Side-chain replacements in a minibinder designed against a DUF933 domain

A tryptophan on a strand is the largest side chain at the site studied here, on a bacterial DUF933 domain-containing protein. The site also includes charged loops and a helical stretch bearing isoleucines, a histidine and an aspartate. The starting design, a 72-residue minibinder, addressed it mainly through its third and fourth helices. All structures, and all gains, losses and null effects described below, were computed rather than measured.

Target sequence: MKIGIFGIDSIQPGKANVKDDRVDALAKMFNSGKKVYIQADLITDREKIKEADGIICPALNKDDLIISDMEFVDLRLERSSDEAEKKLMARFKDHLDKVKFLSELEISAEEAKFIAGYPLLTVKPVYLAAAEEVADRDKLLPPAYAEFGYISYFTAGDKDSHAWSLKKGANAWEAAGCIHSDIQKGFIRAEVVSYTDLISAGSLSQARNNNKISLENKEYIVRDGDYIVFKCNK

Starting binder sequence: MTEEDKKIYHRLVDEHEDIFLDFAKKMEEVTDLEEGFKLFDEFIEALGEDGEEFRSILFMMFLENYYKDLFQ

The two are predicted to dock like this:
């Protein structure tokens, strides 16, 4: 996933781990040789930030984000000869004048397509970061990741403890596809246990003995913290 | 795997010995699941039409040999 960083000079662009202590705990339980966290691609370049799936902004800089969008909206109101665009930009201006994000507005699919190339930041999900989060990336990225609508599920064994990223609402079939298309094609079932139940049981064997493992089909909606063993054939 | 599947697998090993050896050698250095599955995709591609035709047999042997605790 791509995360736009607005107004935080201390954050360098590039790949960053989303801290998740559940990966560490599972690595210990399974004696895994490696830990694999969710990675985000941090974008600080103002020309590339429109490629982001969500924007992180310090709460103290909310007005700067609003002003940035308002400047573009005012420019289009001044220069456009298209009456439909002028009406849309006037709606945007009225909303931004109230210090509100454009993502709160309901716009048609046609209107969304029309503005898709515009450098409007507040049309995206925005995470307003507290000062303590701004100072510590490990406190910043996890809540932003969740605010942008992502969850994590886990695999773990002797080689690695691995977090896998999903959009909230994704099913077990889509989860299998995160690993490999052949796991997905050969899907028989998902054997699922929550992180909490797995840690409380102390081992996968004990979780199984305690009847904590559920057998789920393709349509099972994955929950954040699910540990999954995919059973596949072919 | 069926006995027929095992015969097919052994034939493929014999026909593509250098590719199978290279794959096994690379898998010894694998440290995470994504790396292992990426190497499998490269292995299938190196086998050409045999990789495509016998993908299911090759994939199940891959899981059996390297990841049976995670997927079976």
């Amino acid at each position: 996933m791509k995360i736009g960083i607005f107004g935080i000079d201390s954050i360098q662009p590039g790949k960053a781990n989303v801290k998740d202590d559940r990966v560490d705990a599972l690595a210990k339980m399974f004696n895994s040789g490696k830990k694999v966290y969710i990675q985000a691609d941090l974008i600080t370049d103002r020309e590339k930030i429109k490629e982001a799936d969500g924007i992180i902004c310090p709460a103290l800089n909310k007005d700067d984000l609003i002003i940035s969008d308002m400047e573009f909206v005012d420019l289009r109101l001044e220069r456009s000869s298209d009456e439909a665009e002028k009406k849309l930009m006037a709606r945007f201006k009225d909303h931004l004048d109230k210090v509100k994000f454009l993502s709160e507005l309901e716009i048609s699919a046609e209107e969304a397509k029309f503005i898709a190339g515009y450098p409007l930041l507040t049309v995206k999900p925005v995470y307003l970061a507290a000062a303590e989060e701004v100072a510590d990336r490990d406190k910043l990225l996890p809540p932003a990741y969740a605010e942008f609508g992502y969850i994590s599920y886990f695999t773990a064994g002797d080689k690695d403890s691995h977090a896998w990223s999903l959009k909230k609402g994704a099913n077990a079939w889509e989860a299998a596809g995160c690993i490999h298309s052949d796991i997905q094609k050969g899907f028989i079932r998902a054997e699922v246990v929550s992180y909490t139940d797995l840690i409380s049981a102390g081992s996968l064997s004990q979780a199984r003995n305690n009847n904590k493992i559920s057998l789920e089909n393709k349509e099972y909606i994955v929950r954040d913290g699910d540990y999954i063993v995919f059973k596949c054939n072919k | 795997m069926t006995e027929e599947d095992k015969k097919i697998y052994h034939r493929l090993v014999d026909e593509h010995e250098d590719i199978f050896l290279d794959f096994a050698k690379k898998m010894e250095e694998v440290t995470d699941l994504e790396e292992g599955f990426k190497l499998f995709d490269e292995f299938i591609e190196a086998l050409g039409e045999d990789g495509e035709e016998f993908r299911s047999i090759l994939f199940m042997m891959f899981l059996e040999n390297y990841y049976k605790d995670l997927f079976q």

Each variant was built on, and compared with, the best design available at that point, termed the template.

For predicted binding to the target, Leu70Val was beneficial. In the binder's fourth helix, leucine had rested against target Ala156, whereas valine only grazed Thr155, Ala156, Gly157 and Val229. A shorter hydrophobic side chain may fit more easily beside this strand and loop, although the contacts offered no clear explanation. The variant became the template.

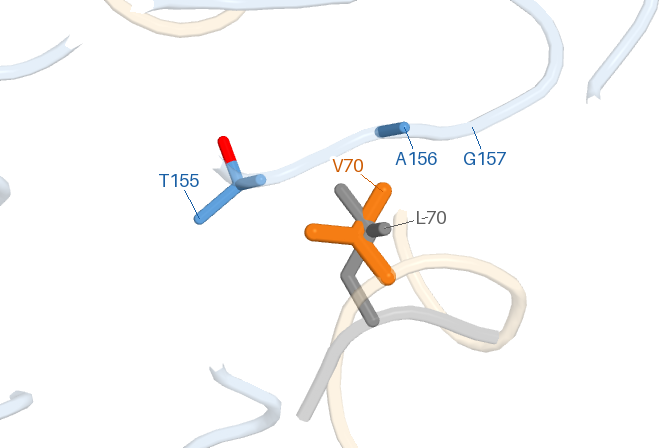
Leu70Val beside target Thr155, Ala156 and Gly157, with the old side chain gray, the new one orange and target residues blue, as in all close-ups. These views use one predicted model apiece and draw its polar contacts as dashes; the description keeps to bonds found in a majority of the models.

With Tyr67Lys, predicted binding went down sharply. The tyrosine, also in the fourth helix, had lain against target Lys159, and the variant could not be placed reliably on the target. Exchanging an aromatic ring for a positive charge next to a lysine may have introduced repulsion. The template was retained.

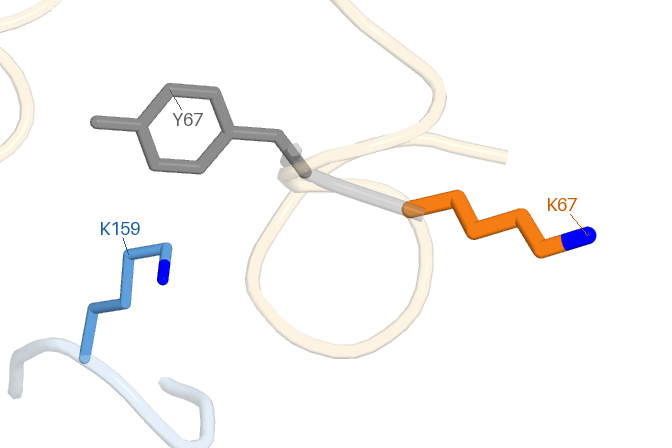
Tyr67Lys shown with target Lys159.

Should Leu33Asn be adopted, the target would be expected to be held far more weakly. In the third helix, leucine had covered target Trp164 and formed a backbone hydrogen bond to Asp160. Asparagine preserved both, added hydrogen bonding to Asp160 and reached His162, but binder Glu34 lost its hydrogen bond to that histidine. An amide was probably a poor substitute for hydrocarbon against the tryptophan ring, and leucine was kept.

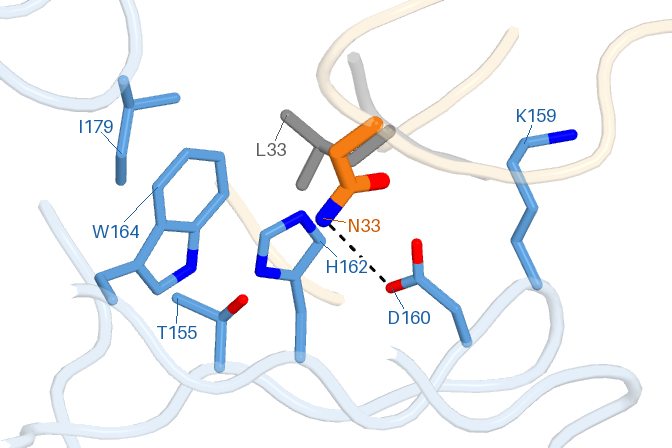
Leu33Asn among target Thr155, Lys159, Asp160, His162, Trp164 and Ile179.

Computationally, the binder carrying Phe40Leu bound comparably to the template. The third-helix phenylalanine had only brushed target His180 and Asp182, and leucine made no persistent contact. The binder shifted, losing the backbone hydrogen bond from its Leu33 to target Asp160 while gaining one from its Val30 to target Lys159. The phenyl ring apparently contributed little, but the replacement was not carried forward.

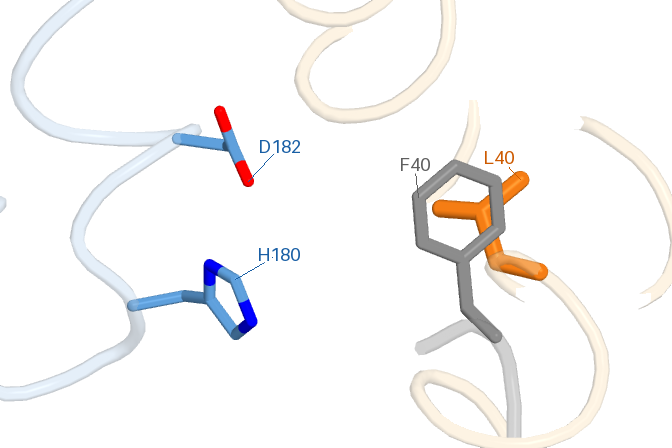
Phe40Leu near target His180 and Asp182.

Ser56Ala was inconsequential for predicted binding. At this fourth-helix position, both serine and alanine sat against Lys234, the last residue of the target, which suggested that the hydroxyl was dispensable. The template was unchanged.

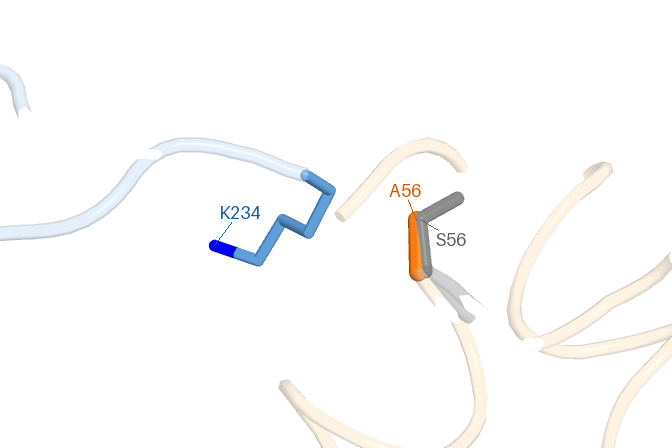
Ser56Ala next to target Lys234.

On introducing Phe71Ile, computed binding fell steeply. Near the end of the fourth helix, phenylalanine had spanned target Ile179, Ile183 and Phe230, of which isoleucine reached only Ile183. Binder Glu34 also lost its hold on target His162 and Trp164. The hydrophobic patch appeared to need the reach and flat face of a ring, so phenylalanine stayed.

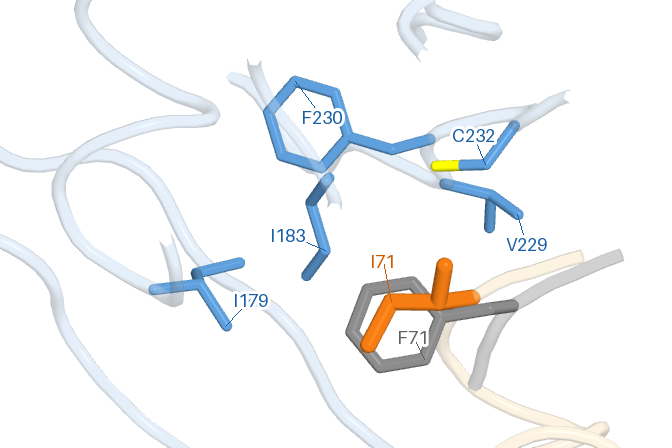
Phe71Ile with target Ile179, Ile183, Val229, Phe230 and Cys232.

Were Glu34Thr and Phe37Ser adopted together, the target would be held more weakly, according to the prediction. Both lay in the third helix. Threonine kept the glutamate's hydrogen bond to target His162 but not its packing against His162 and Trp164. Phenylalanine had covered target Ile179, His180 and Ile183, whereas serine scarcely reached the first two. Lost hydrophobic burial was a plausible cause, but the effects were not separated, and neither replacement was kept.

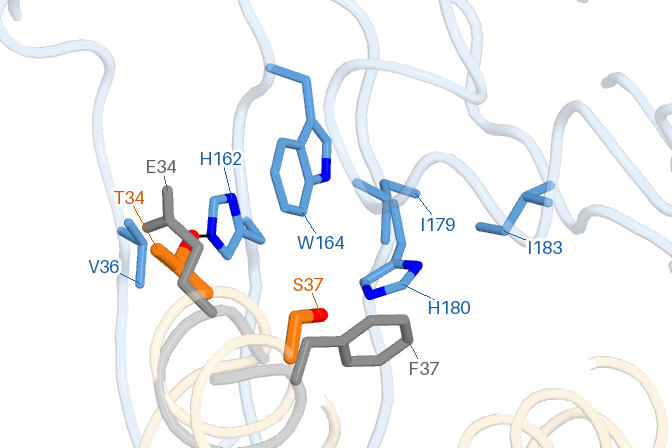
Glu34Thr and Phe37Ser facing target Val36, His162, Trp164, Ile179, His180 and Ile183.

In the modelling, the binder carrying Asp32Ser bound unfavorably compared with the template. This aspartate, in the loop before the third helix, had formed a salt bridge with target Lys34 while lying near the like-charged Asp160. Serine made only glancing contact with these residues and Val36. Losing the ion pair seemed to outweigh any relief of repulsion, and aspartate was retained.

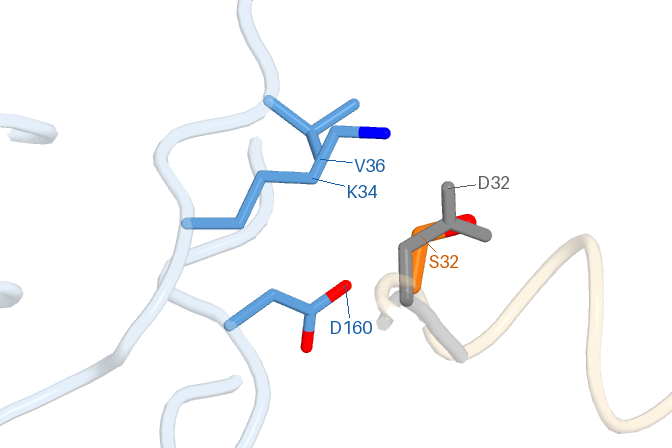
Asp32Ser beside target Lys34, Val36 and Asp160.

The combination of Thr31Glu and Glu34Asp was beneficial for predicted binding. Loop position 31 remained in marginal contact with target Lys34, Lys159 and Asp160. Binder Asp34 kept the hydrogen bond and packing with target His162, but no longer lay against Trp164. Added negative charge near the lysines or a shorter acid at the histidine might have helped, although neither was tested alone. Both entered the template.

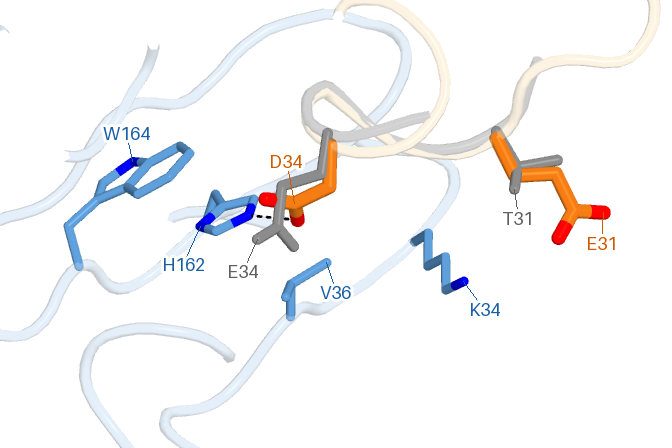
Thr31Glu and Glu34Asp with target Lys34, Val36, His162 and Trp164.

With Asp32Glu, predicted binding went down. Glutamate preserved the salt bridge to target Lys34 and the contact with Val36, and it no longer lay close to Asp160, so the contacts did not account for the decline. Together with the serine result, this suggested that the loop needed both the charge and the short length of aspartate, which was kept.

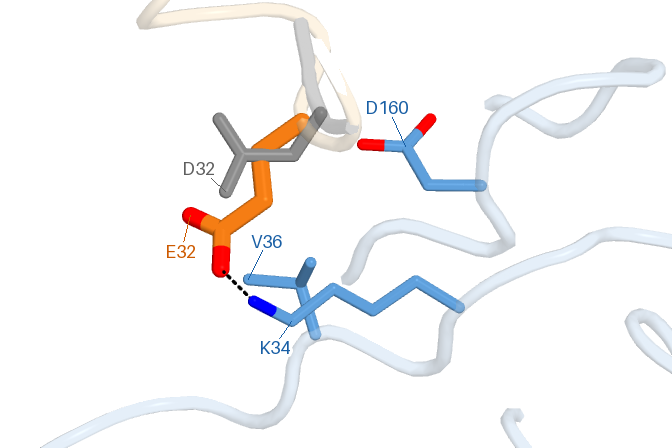
Asp32Glu beside target Lys34, Val36 and Asp160.

Should Ser56Lys be adopted, the modelled hold on the target would be much weaker. Lysine stayed against target Lys234 and added a hydrogen bond to its backbone, but binder Asp41, Leu63 and Asp69 lost their packing on target His180, Ile183 and Asp158, respectively. Since alanine had been tolerated, the position probably suited small residues better than a long cation facing another lysine. The template stood.

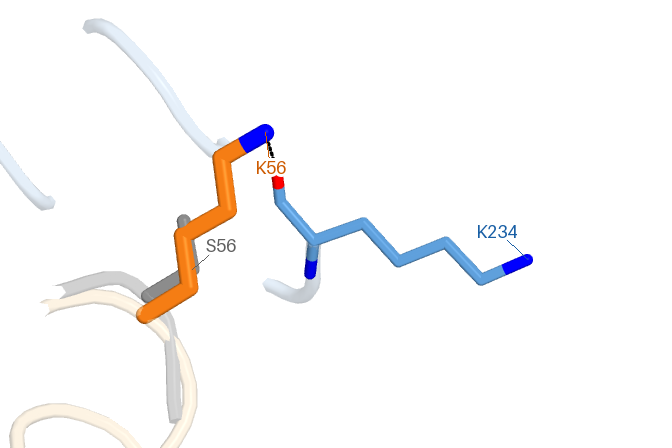
Ser56Lys next to target Lys234.

Computationally, the binder carrying Glu31Arg and Arg55Leu bound far less favorably than the template. No dependable binding arrangement emerged. The first replacement put a positive charge near target Lys34 and Lys159, and the second removed the fourth-helix arginine that had formed a salt bridge with target Asp182. Either could have been responsible, and both were discarded.

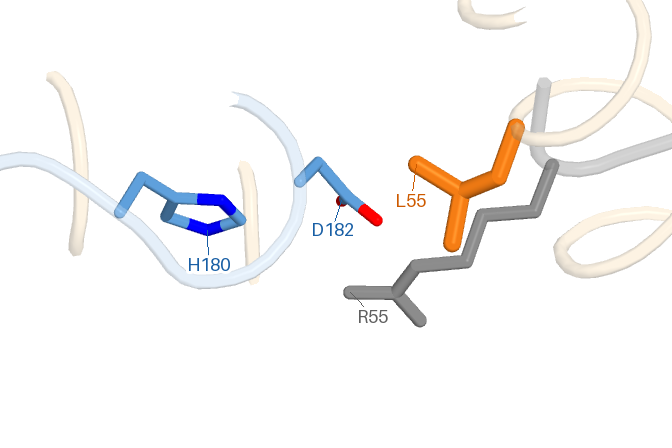
Arg55Leu near target His180 and Asp182, with the variant superimposed on the earlier design's pose.

For predicted binding, Tyr66Phe together with Val70Asn was very harmful. In the fourth helix, phenylalanine settled against target Lys159, which tyrosine had only skimmed. Asparagine traded the light contacts of valine for hydrogen bonds to target Tyr227 and the Ala156 backbone, while binder Phe37 lost contact with target Ile183. The new bonds may not have repaid the cost of removing water from an amide, although the replacements were not isolated. Neither was retained.

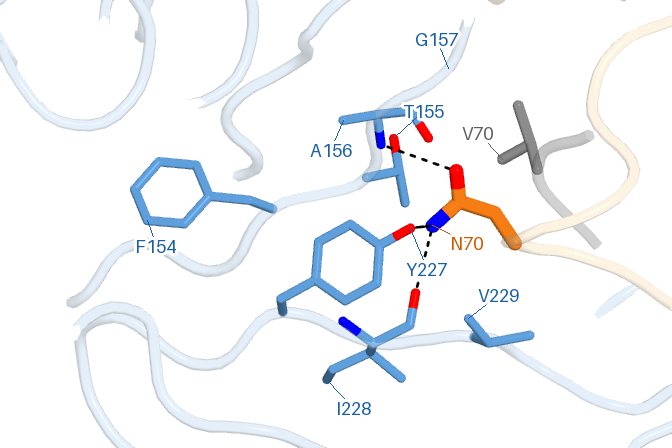
Val70Asn among target Phe154, Thr155, Ala156, Gly157, Tyr227, Ile228 and Val229.

With Phe40Tyr, predicted binding went up. Where phenylalanine had hardly reached target His180 and Asp182, tyrosine packed against both and hydrogen-bonded to Asp182. Binder Asp32 was no longer close to target Asp160, although binder Arg55 now neared the like-charged target Lys185. Because leucine had made no difference here, the gain probably came from the hydroxyl anchoring the ring to a polar surface. This variant became the template.

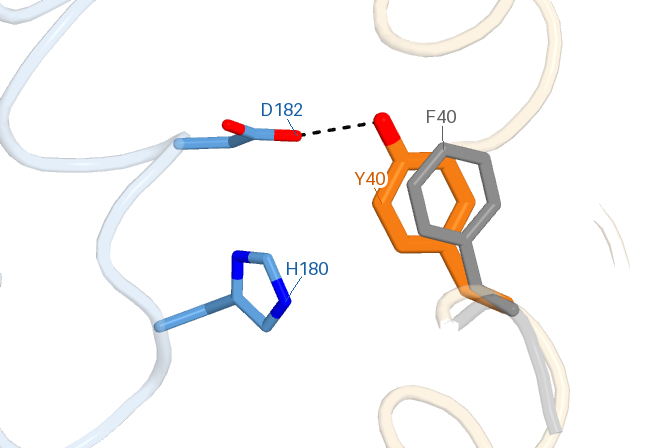
Phe40Tyr near target His180 and Asp182.

Were Phe37Arg adopted, the target would be predicted to be held far more weakly. The phenylalanine had lain across target Ile179, His180 and Ile183, and with arginine the binder found no well-defined position. A charged group was presumably ill suited to this largely hydrophobic surface, in keeping with the decline of the variant containing Phe37Ser. Phenylalanine was kept.

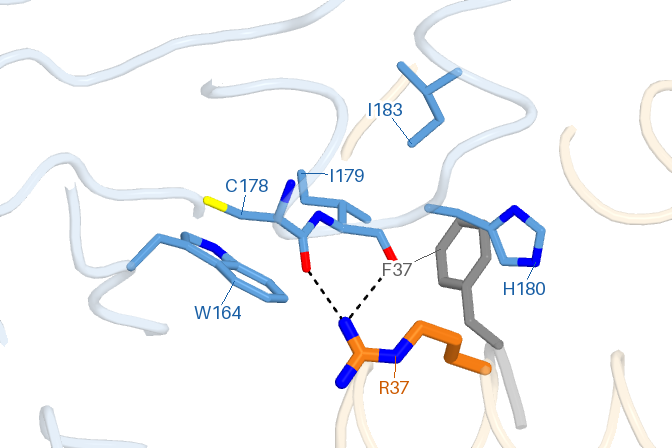
Phe37Arg with target Trp164, Cys178, Ile179, His180 and Ile183.

In the calculations, the binder carrying Arg55Asn bound much less favorably than the template. Arginine had packed against target Asp182 and paired with its charge. Asparagine made no lasting contact, and the binder docked differently. As the earlier variant containing Arg55Leu had also fared very poorly, this salt bridge probably helped to orient the binder. The template was retained.

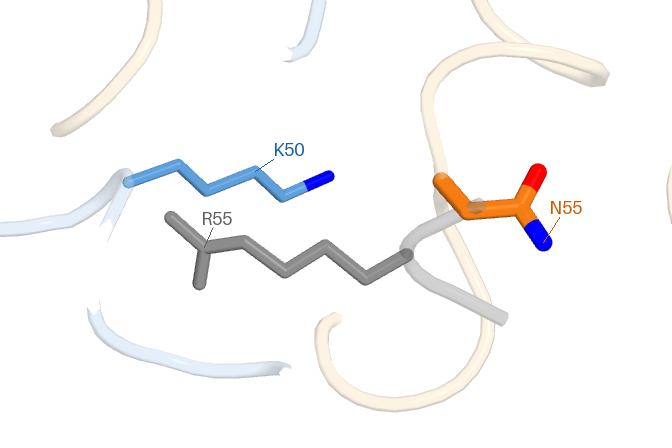
Arg55Asn with target Lys50, the old binder being superimposed on the new pose.

The best design overall carried Thr31Glu, Glu34Asp, Phe40Tyr and Leu70Val. It was predicted to bind far better than the starting design, and its interface was modelled with confidence.

Final binder sequence: MTEEDKKIYHRLVDEHEDIFLDFAKKMEEVEDLDEGFKLYDEFIEALGEDGEEFRSILFMMFLENYYKDVFQ

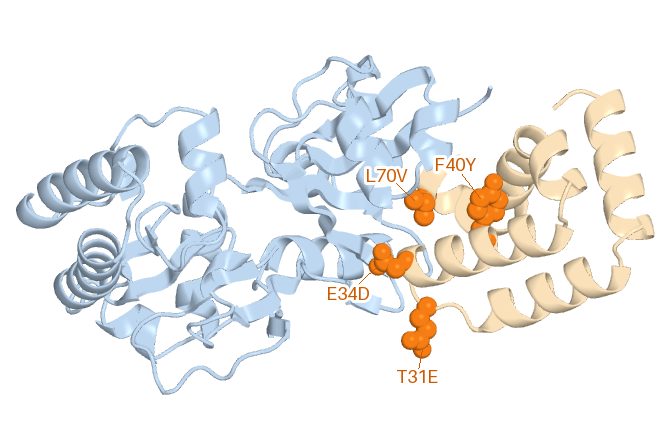
The final complex, with the target pale blue, the binder pale orange and side chains that differ from the start as orange spheres.

Taken together, the predictions favored a hydrophobic center flanked by well-matched polar groups. Binder Phe37 and Phe71 supplied aromatic cover for target Ile179 and Ile183, and binder Leu33 provided a nonpolar partner for target Trp164. Target Asp182 was best served by a long cation, binder Arg55, together with a hydrogen-bonding ring, binder Tyr40. Target Lys34 favored a short acid at binder position 32, and target His162 accepted one at position 34. The calculations also preferred valine to leucine at binder position 70, a small residue at 56 and tyrosine over lysine at 67. They argued against polar or smaller residues in the hydrophobic center, positive charges facing target lysines, and changes to either salt bridge. Extra hydrogen bonds were no guarantee of a predicted gain when existing packing was lost.